# Nineteen Paired Mutations at a Helical Surface of a Neisseriaceae Phage Associated Protein

The target is a phage associated protein from the bacterial family Neisseriaceae, and the sequence used may be only one domain of it. The binder is a minibinder of 64 residues. The effects described here are what a structure prediction model expects, not laboratory measurements, and real binding may differ.

Target sequence: MHTFDLTWGLPHNGRTCRRAVLRPLTIGGELAAIAEIDELPPLADDAAASAQTERGVRETLIYWSHQISIEGVPPDVLTADYLMDNLVSEDYKQILGEMAILVKKSTAASDGHAPDETAAQAETGA

Starting binder sequence: MSELFREFLRLIAEYRAKKRNGEDTSEVRDEIYDLVERIAKDDDVSDEEDFEVPHILNKVLFYQ

Backbone model:
Amino acid sequence: MHTFDLTWGLPHNGRTCRRAVLRPLTIGGELAAIAEIDELPPLADDAAASAQTERGVRETLIYWSHQISIEGVPPDVLTADYLMDNLVSEDYKQILGEMAILVKKSTAASDGHAPDETAAQAETGA
Amino acid sequence: MSELFREFLRLIAEYRAKKRNGEDTSEVRDEIYDLVERIAKDDDVSDEEDFEVPHILNKVLFYQ
């Protein structure tokens, strides 16, 4: 779990909410994110670069919406669309950096405590 | 293209090559996230480059 304050913050009920908590993606959060991404309109094969960038950002925000809590913003308000409309690019970069810290700490601990069913897997790769 | 983003893409390519070959990727993955931390703080990386970083991570590394 990783706590920090957004520089610009997010608006809710006339307040600017800054206190963020990042958590590792749960299995339930991952499955929900995958389902939400599956519901997005497919990109055309020849989609413009800007459409590809927007899709990438939207998918990222879908995952982050299952990993981020903001003090003062109800979980059902904190959606990918809410983030797309309200998260400024400076705060997006801040979350990117804090997420990298979280993932690095989580994977270091997980690698040392690898799941039992994958203990022999370390020799075979993947 | 910024120098940090170019290095990020190089590390991503190295990760993919190691994964395809069945080699251990843990060290390259750690280097990638260290670099992402630097990218997030660097003013010379463009907004478009910053937007692409987590998209690439999700496609290549996020689930493993």

The site on the target is largely helical. It offers nonpolar and aromatic side chains (Val57, Trp64, Tyr92, Leu96, Ala100, Ile101, Val103), small or polar ones (Thr53, Gly56, Thr60, Ser89), and two lysines, Lys93 and Lys104. The starting binder meets it with helix 2, helix 3 and the tail after helix 3. In helix 2, Arg29 forms a salt bridge with target Asp111 and Asp34 with target Lys104, while Tyr33, Val36 and Glu37 pack against Leu96, Ala100, Ile101 and Val103. In helix 3, Asp47 and Asp50 pair with Lys93, and Phe51, Val53, Pro54 and His55 cover the surface from Thr53 to Leu96. In the tail, binder Tyr63 meets target Tyr63. This binder is the first current lead.

Trial 1. The mutations are Arg29 to His and Asp34 to Trp, both in helix 2. The pair is far inferior by the score, and the current lead stays. In the lead, Arg29 pairs with target Asp111 and Asp34 with target Lys104; the model settles on no reliable placement for the new side chains. A likely reason is that tryptophan has no negative charge to offer Lys104, though the two changes cannot be separated.

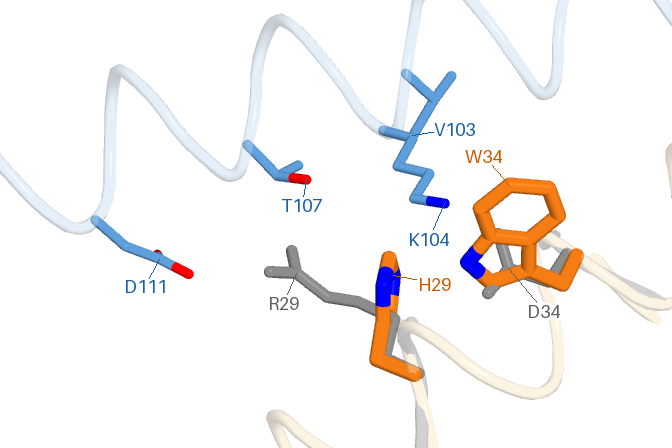
Arg29 to His and Asp34 to Trp, laid onto the earlier design's pose, with the old side chains in gray, the new ones in orange and target residues Val103, Lys104, Thr107 and Asp111 in blue. Here and below, any dashes link polar atoms that lie close in one sampled model; the text follows the consensus of the predictions, so the two can differ.

Trial 2. Here Asp50 becomes Glu and Phe51 becomes Gln, side by side in helix 3. The double mutant is predicted to destabilize the complex strongly and is not adopted. Asp50 packs on and pairs with target Lys93, while Phe51 packs on target Thr53, Val57, Ser89 and Tyr92. No dependable contacts can be read for the replacements. Glutamine is polar and lacks the ring, which probably suits Val57 and Tyr92 poorly; glutamate keeps the charge, so its share is unclear.

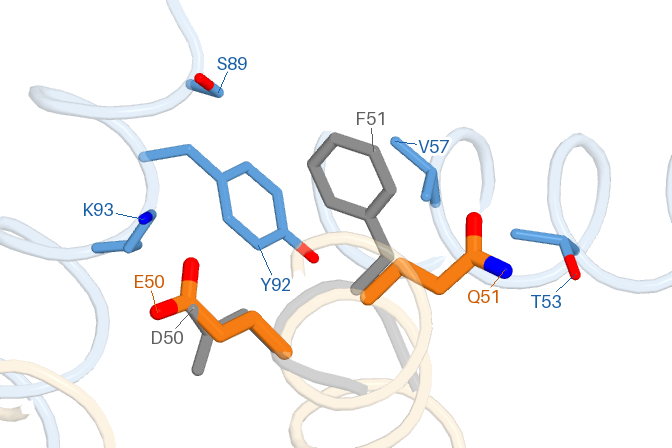
Asp50 to Glu and Phe51 to Gln, laid onto the earlier design's pose, near target residues Thr53, Val57, Ser89, Tyr92 and Lys93.

Trial 3. Asp47 to Asn is combined with Phe51 to Pro, again in helix 3. By the score the result is far inferior, so the current lead is unchanged. Asp47 gives up its salt bridge with target Lys93, and Phe51 its broad packing around target Val57 and Tyr92; the modelled position of the new residues is too uncertain to interpret. Proline is smaller than phenylalanine and has no aromatic ring, a plausible cause of part of the loss.

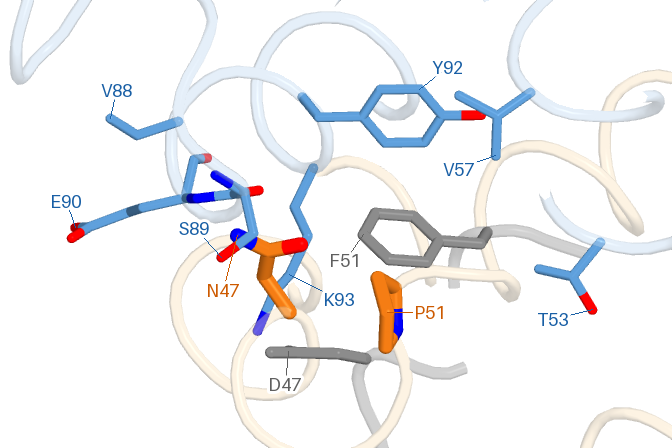
Asp47 to Asn and Phe51 to Pro, laid onto the earlier design's pose, near target residues Thr53, Val57, Val88, Ser89, Glu90, Tyr92 and Lys93.

Trial 4. The mutations are Arg29 to Asn in helix 2 and Phe51 to Asn in helix 3. Together they are predicted to destabilize the complex by a large margin, and neither is kept. The lead's salt bridge to target Asp111 and its aromatic packing on target Thr53, Val57, Ser89 and Tyr92 are both at stake, and nothing trustworthy replaces them in the model. Asparagine is small, polar and uncharged, so it can probably do neither job well.

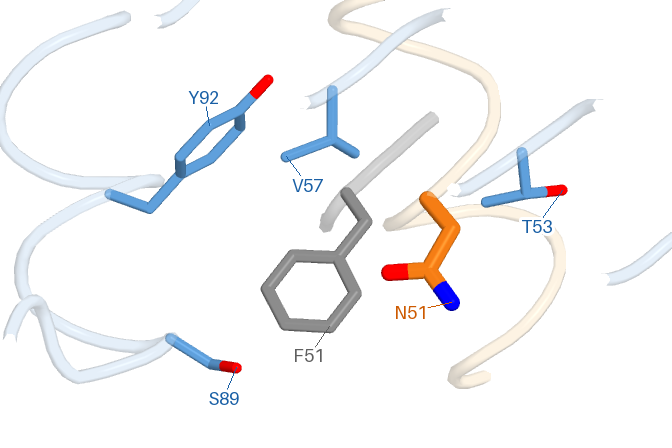
Phe51 to Asn, with target residues Thr53, Val57, Ser89 and Tyr92.

Trial 5. Asp34 to Leu in helix 2 is tried with His55 to Gln in helix 3. The variant is inferior by the score, and the lead remains in place. Gln55 packs on target Gly56 just as His55 does. Leu34 now packs on target Lys104 instead of forming a salt bridge with it, and the binder shifts on the surface. The lost charge pair is a reasonable suspect, since leucine cannot answer a lysine's charge.

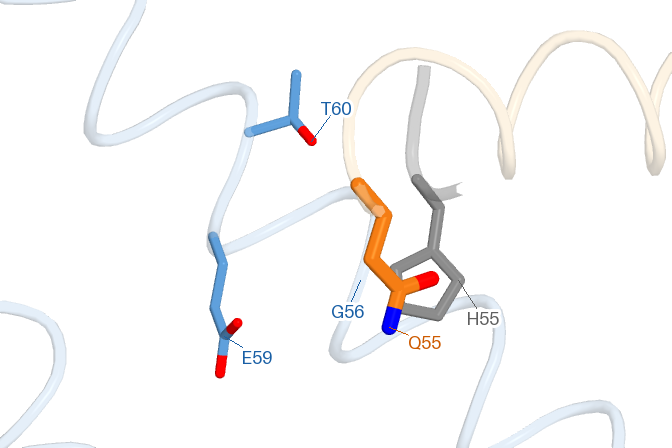
His55 to Gln, with target residues Gly56, Glu59 and Thr60.

Trial 6. Arg29 becomes Leu and Asp50 becomes Phe. This combination is predicted to destabilize the complex, though not as drastically as the first four, and it is set aside. Both original residues are charged and form salt bridges, Arg29 with target Asp111 and Asp50 with target Lys93. The replacements are nonpolar, and the model does not place them reliably. Losing two charge pairs at once may explain the decline.

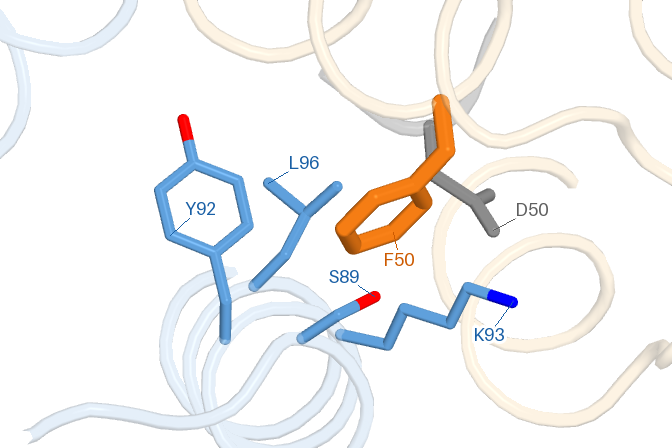
Asp50 to Phe, with target residues Ser89, Tyr92, Lys93 and Leu96.

Trial 7. Asp50 to Phe returns, now beside Phe51 to Leu. The variant is level with the current lead by the score, which is no reason to replace it. Phe50 packs on target Ser89, Tyr92 and Lys93, while Leu51 keeps contact with target Val57 and Tyr92 and its backbone hydrogen-bonds to Tyr92. Binder Ala40 and the backbone of Asp42 also gain contacts with Lys93, but Asp47 loses its salt bridge there. Nonpolar contacts seem to offset the lost charge pairs.

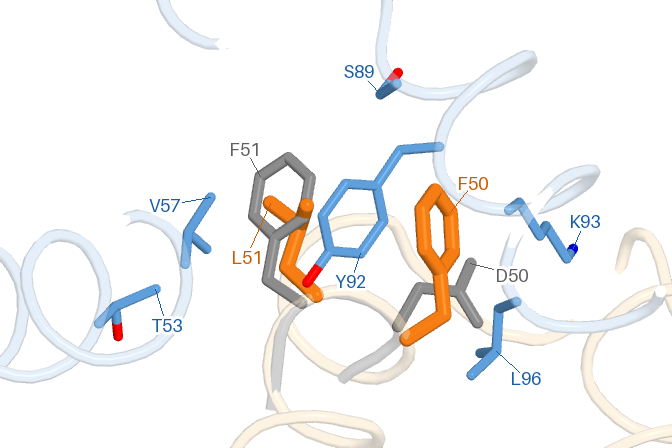
Asp50 to Phe and Phe51 to Leu, with target residues Thr53, Val57, Ser89, Tyr92, Lys93 and Leu96.

Trial 8. Ala40 to Val, at the end of helix 2, accompanies Tyr63 to Met in the tail. By the score the pair is inferior, and the lead carries on unaltered. Val40 packs on target Leu96 and Gly97, which Ala40 only grazes. Met63, however, holds no lasting contact, whereas the binder's Tyr63 packs on and hydrogen-bonds with target Tyr63. The pose shifts, and Glu37 leaves target Ile101 as His55 reaches Glu59. Methionine has neither ring nor hydroxyl, a probable handicap here.

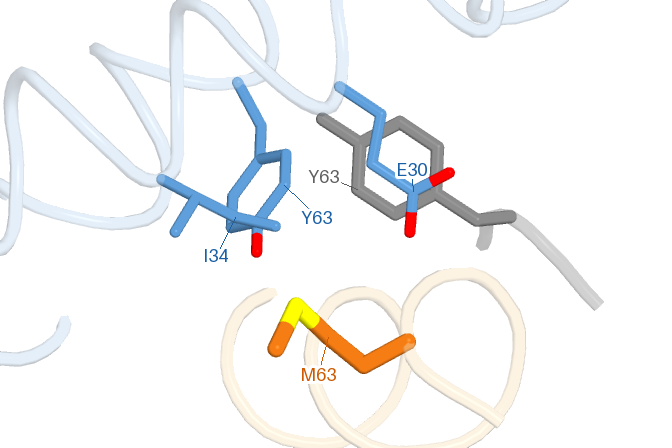
Tyr63 to Met, with the old binder laid onto the new pose, near target residues Glu30, Ile34 and Tyr63.

Trial 9. Two acidic residues of helix 2 turn basic: Asp34 to Arg and Glu37 to Lys. The double mutant is far inferior by the score and is dropped. Asp34 forms a salt bridge with target Lys104, and Glu37 packs on target Ile101. The new side chains have no reliable modelled position, but the chemistry suggests a reason: positive charges brought towards a lysine should repel it.

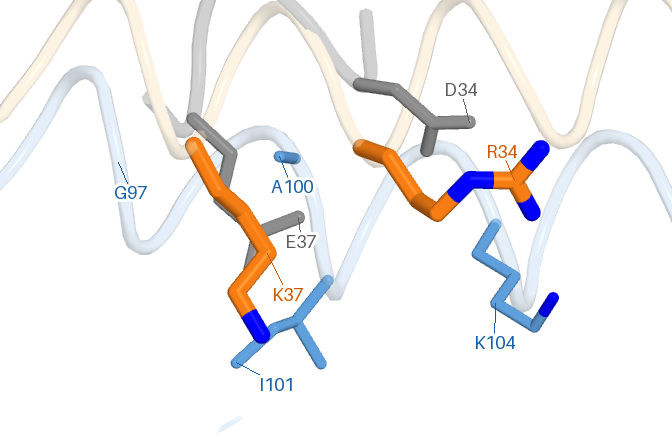
Asp34 to Arg and Glu37 to Lys, with target residues Gly97, Ala100, Ile101 and Lys104.

Trial 10. In helix 3, Val53 becomes Tyr and His55 becomes Asn. The pair is predicted to destabilize the complex severely, so the current lead is retained. Val53 packs on target Leu96 and His55 on target Gly56; what the new residues touch cannot be said with confidence. Tyrosine is much larger than valine and may not fit in its place, but the trial does not isolate it from the change at 55.

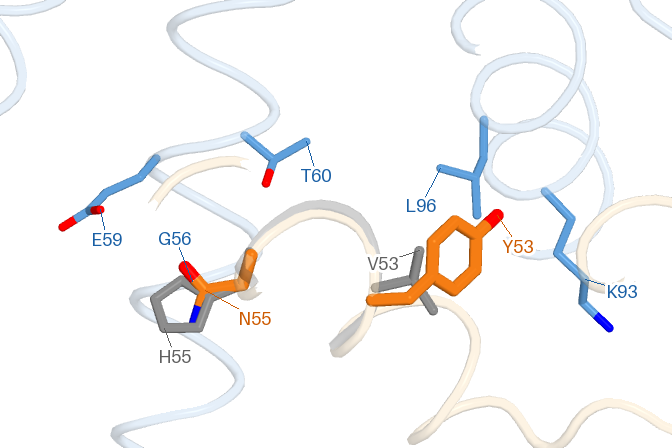
Val53 to Tyr and His55 to Asn, laid onto the earlier design's pose, near target residues Gly56, Glu59, Thr60, Lys93 and Leu96.

Trial 11. Arg29 to Leu reappears, this time with Asp47 to Tyr. The outcome is far inferior by the score, and neither mutation is carried forward. In the lead these positions supply salt bridges to target Asp111 and target Lys93. Leucine and tyrosine carry no charge to replace them, and the predicted placement is unreliable. The double loss of charge pairing may contribute, with the shares unknown.

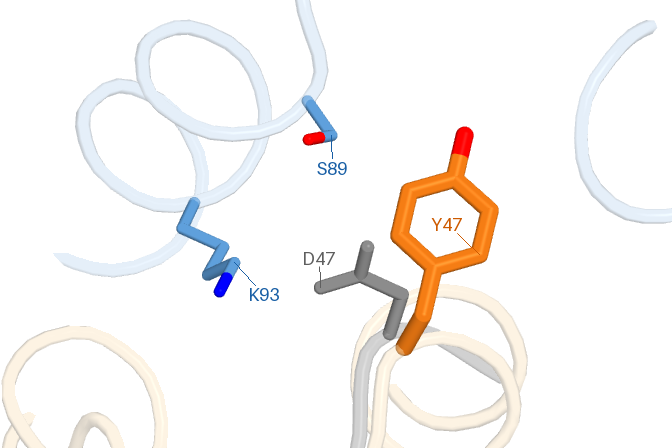
Asp47 to Tyr, laid onto the earlier design's pose, near target residues Ser89 and Lys93.

Trial 12. Glu37 to Asp is paired with His55 to Asn. The variant is predicted to destabilize the complex, and the lead holds. Asp37 gains a salt bridge with target Lys104 but gives up the packing on target Ile101. Asn55 still packs on target Gly56, and its backbone adds a hydrogen bond to Thr60. Two gains thus accompany a lower result; the shorter aspartate's lost contact with Ile101 may be what matters.

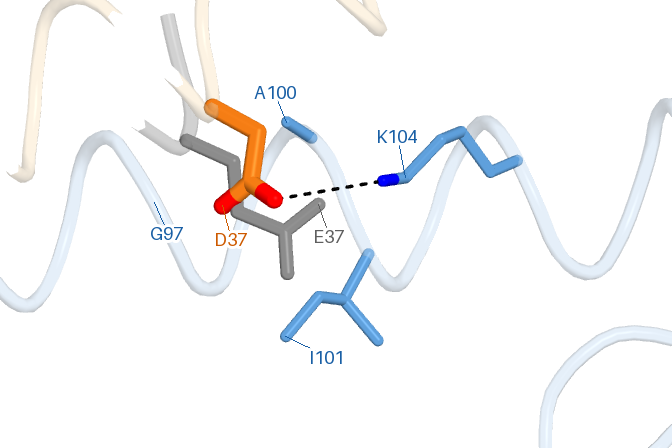
Glu37 to Asp, with target residues Gly97, Ala100, Ile101 and Lys104.

Trial 13. Arg29 becomes Glu and Tyr63 becomes Asn. The combination is inferior by the score and is not kept. Arg29 pairs with target Asp111, and the binder's Tyr63 packs on and hydrogen-bonds with target Tyr63. Neither new side chain is placed with confidence. Glutamate has the same charge as Asp111, and asparagine lacks an aromatic ring, so both probably suit their neighbors less well.

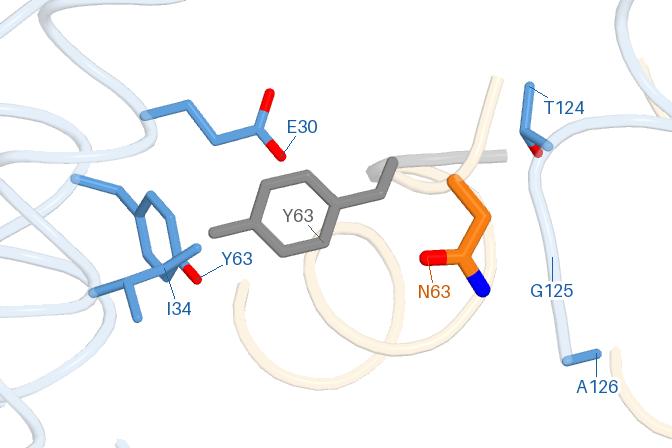
Tyr63 to Asn, with target residues Glu30, Ile34, Tyr63, Thr124, Gly125 and Ala126.

Trial 14. The mutations are Arg29 to Trp and Tyr63 to Ile. They are predicted to destabilize the complex, leaving the current lead as it was. The binder takes up a different pose, in which Trp29 packs on target Val103, Lys104 and Thr107 in place of the salt bridge with Asp111. Ile63 finds no stable partner on the target. As isoleucine has neither ring nor hydroxyl, the loss of the tyrosine contact may outweigh what tryptophan gains.

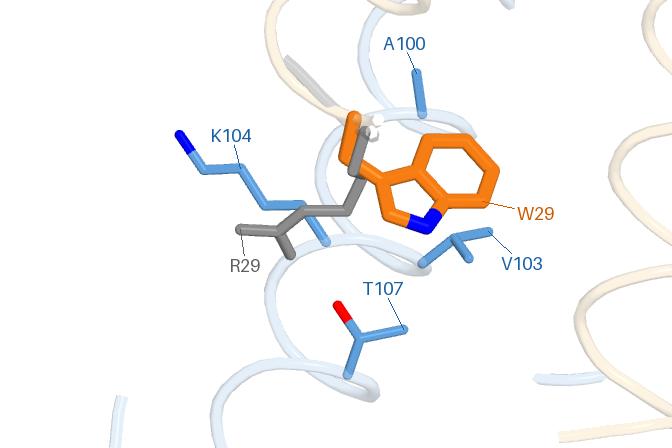
Arg29 to Trp, with the old binder laid onto the new pose, near target residues Ala100, Val103, Lys104 and Thr107.

Trial 15. Asp50 to Glu is combined with Val53 to Met in helix 3. By the score this is far inferior, and the lead is untouched. Both changes look conservative: glutamate keeps the charge that Asp50 presents to target Lys93, and methionine stays nonpolar like the valine that packs on target Leu96. The contacts of the variant are too uncertain to explain the result. Each new side chain is larger than the old, which may be the difficulty.

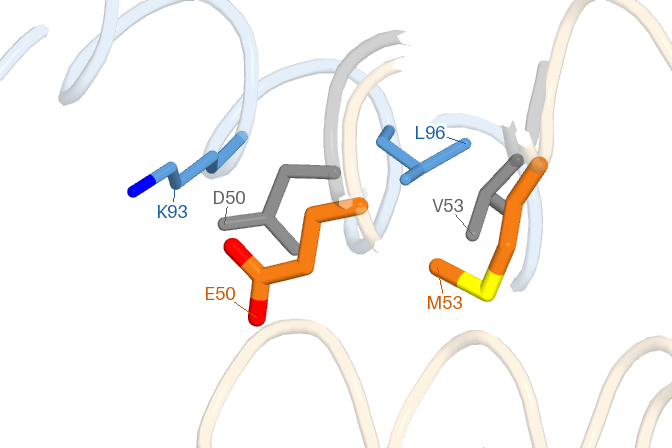
Asp50 to Glu and Val53 to Met, with target residues Lys93 and Leu96.

Trial 16. Asp47 to Asn and Asn58 to Arg are both in helix 3. The pair is far superior by the score, and both mutations enter the current lead. Asn58 only brushes target Thr60 and Tyr63, whereas Arg58 packs on target Glu59 and Tyr63 and forms a salt bridge with Glu59. Asn47 loses the pairing with target Lys93 and lightly meets Ser89, which Phe51 no longer packs on. The backbones of Ile39 and Asp42 now hydrogen-bond to Lys93. Arginine's positive charge suits Glu59, a likely source of the gain.

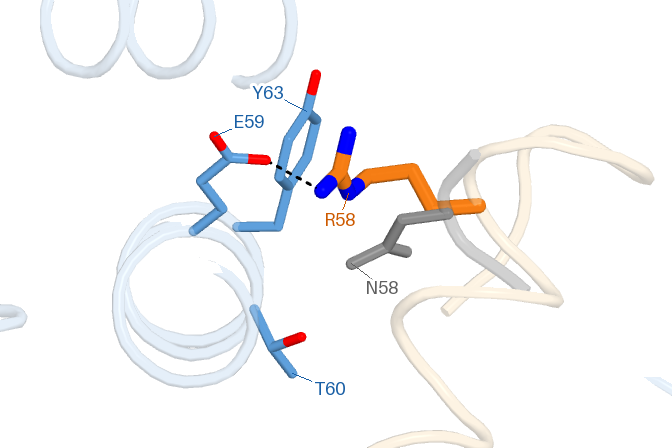
Asn58 to Arg, with target residues Glu59, Thr60 and Tyr63.

Trial 17. On this new lead, Glu37 becomes Ile and His55 becomes Asn. The variant is predicted to stabilize the complex by a large margin, and it becomes the current lead. Glu37 had packed on target Ile101 and paired with Lys104; Ile37 packs on Ala100 and Ile101. Asn55 keeps its packing on target Gly56 and adds a hydrogen bond to Thr60. As the pose shifts, binder Asp30 forms a salt bridge with Lys104 and the backbone of Val45 hydrogen-bonds to Lys93. A nonpolar residue probably suits Ala100 and Ile101 better than a charged one.

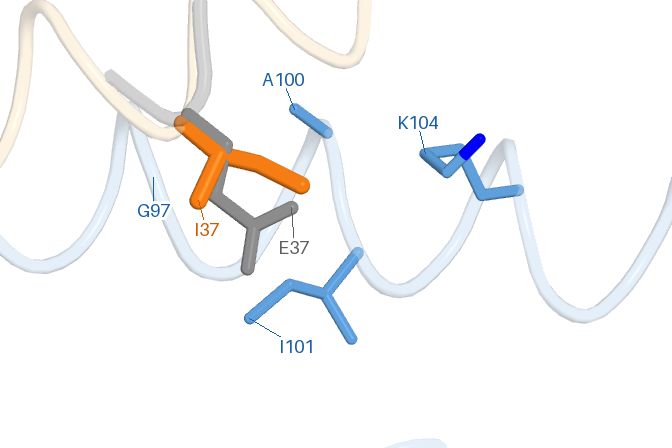
Glu37 to Ile, with target residues Gly97, Ala100, Ile101 and Lys104.

Trial 18. Two positions revert to their starting residues: Asn55 to His and Arg58 to Asn. The result is inferior by the score, so Asn55 and Arg58 stay in the lead. His55 still packs on target Gly56 but loses the hydrogen bond to Thr60. Asn58 gives up the salt bridge with target Glu59 and has only slight contact with Thr60, Tyr63, Gln121 and Ala126. The backbone bond from Val45 to Lys93 also goes. Loss of the charge pair at 58 is a likely factor, though not an isolated one.

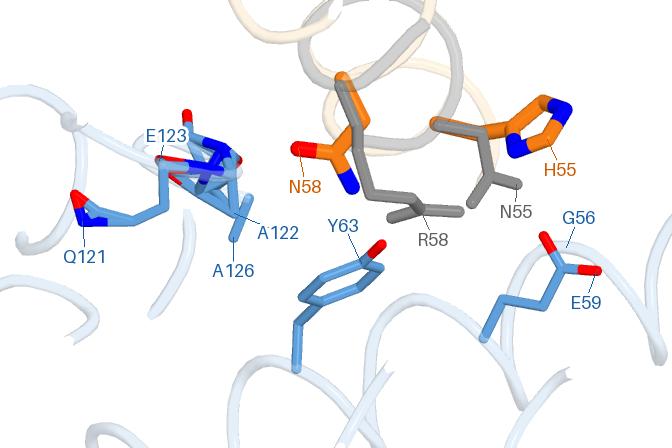
Asn55 to His and Arg58 to Asn, with target residues Gly56, Glu59, Tyr63, Gln121, Ala122, Glu123 and Ala126.

Trial 19. Ala40 to Ser in helix 2 is joined by Pro54 to Ala in helix 3. The pair is superior by the score, a plain gain, and both mutations are adopted. Ser40 touches target Lys93 and Gly97 as lightly as Ala40 did. Ala54 keeps target Tyr92 but leaves Thr60 and Leu96. With a shift in pose, Asn47 packs on target Ser89, the Arg58 side chain hydrogen-bonds to the backbone of Gly56, and Phe62 packs on Met99, while Asn55 loses its contacts with Gly56 and Thr60. Smaller alanine may allow this resettling, but the contacts do not prove it.

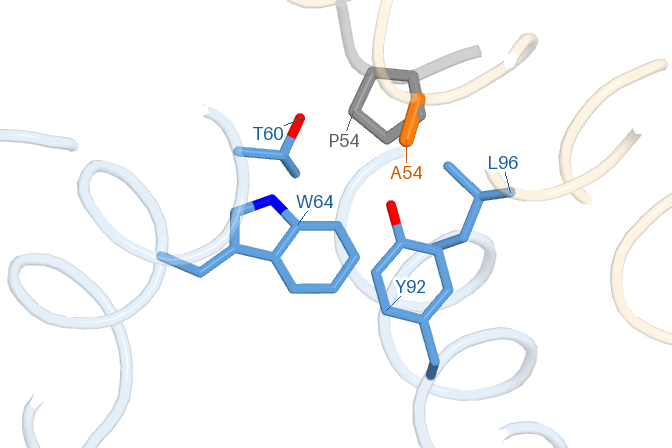
Pro54 to Ala, with target residues Thr60, Trp64, Tyr92 and Leu96.

The lead after trial 19 is the best design of the series, far superior to the start by the score. It carries Glu37 to Ile, Ala40 to Ser, Asp47 to Asn, Pro54 to Ala, His55 to Asn and Asn58 to Arg.

Final binder sequence: MSELFREFLRLIAEYRAKKRNGEDTSEVRDEIYDLVIRISKDDDVSNEEDFEVANILRKVLFYQ

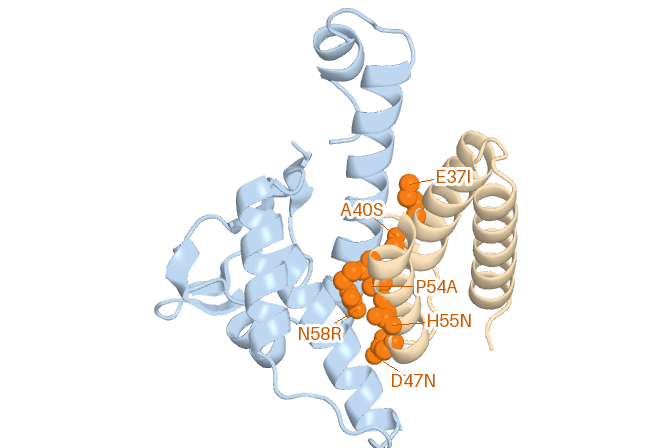
The whole final complex, with the target in pale blue, the binder in pale orange, and the side chains that differ from the start shown as orange spheres.

What the predictions favor is a binder that matches each part of this surface in kind. Target Lys104 calls for acidic residues: Asp30 and Asp34 both pair with it in the final design, and every pair that replaced Asp34 scored lower. Beside it, Ala100 and Ile101 favor a nonpolar residue at 37, where isoleucine appears in a winning pair and lysine and aspartate in losing ones. Near Val57 and Tyr92, position 51 favors phenylalanine; leucine is tolerated in one pair, whereas glutamine, asparagine and proline occur only in poor ones. Valine suits position 53, by Leu96, better than the larger residues tried. Arginine at 58 answers Glu59, and tyrosine at 63 is best left alone.

Other lessons are looser. Target Lys93 is met by Asp50 and by backbone hydrogen bonds, so Asp47 can give way to asparagine, at least alongside Arg58. Glutamate at 50 appears only in poor pairs, for reasons the contacts do not show. Asparagine at 55 belongs to both losing and winning pairs, and serine at 40 and alanine at 54 were tested only together. Every replacement of Arg29 came in a losing pair, yet the final design shows no contact there, so its value is unsettled. The predictions advise against basic residues facing Lys104, polar residues at 51 and bulk at 53. Because every trial changed two residues, these preferences are best tested one mutation at a time.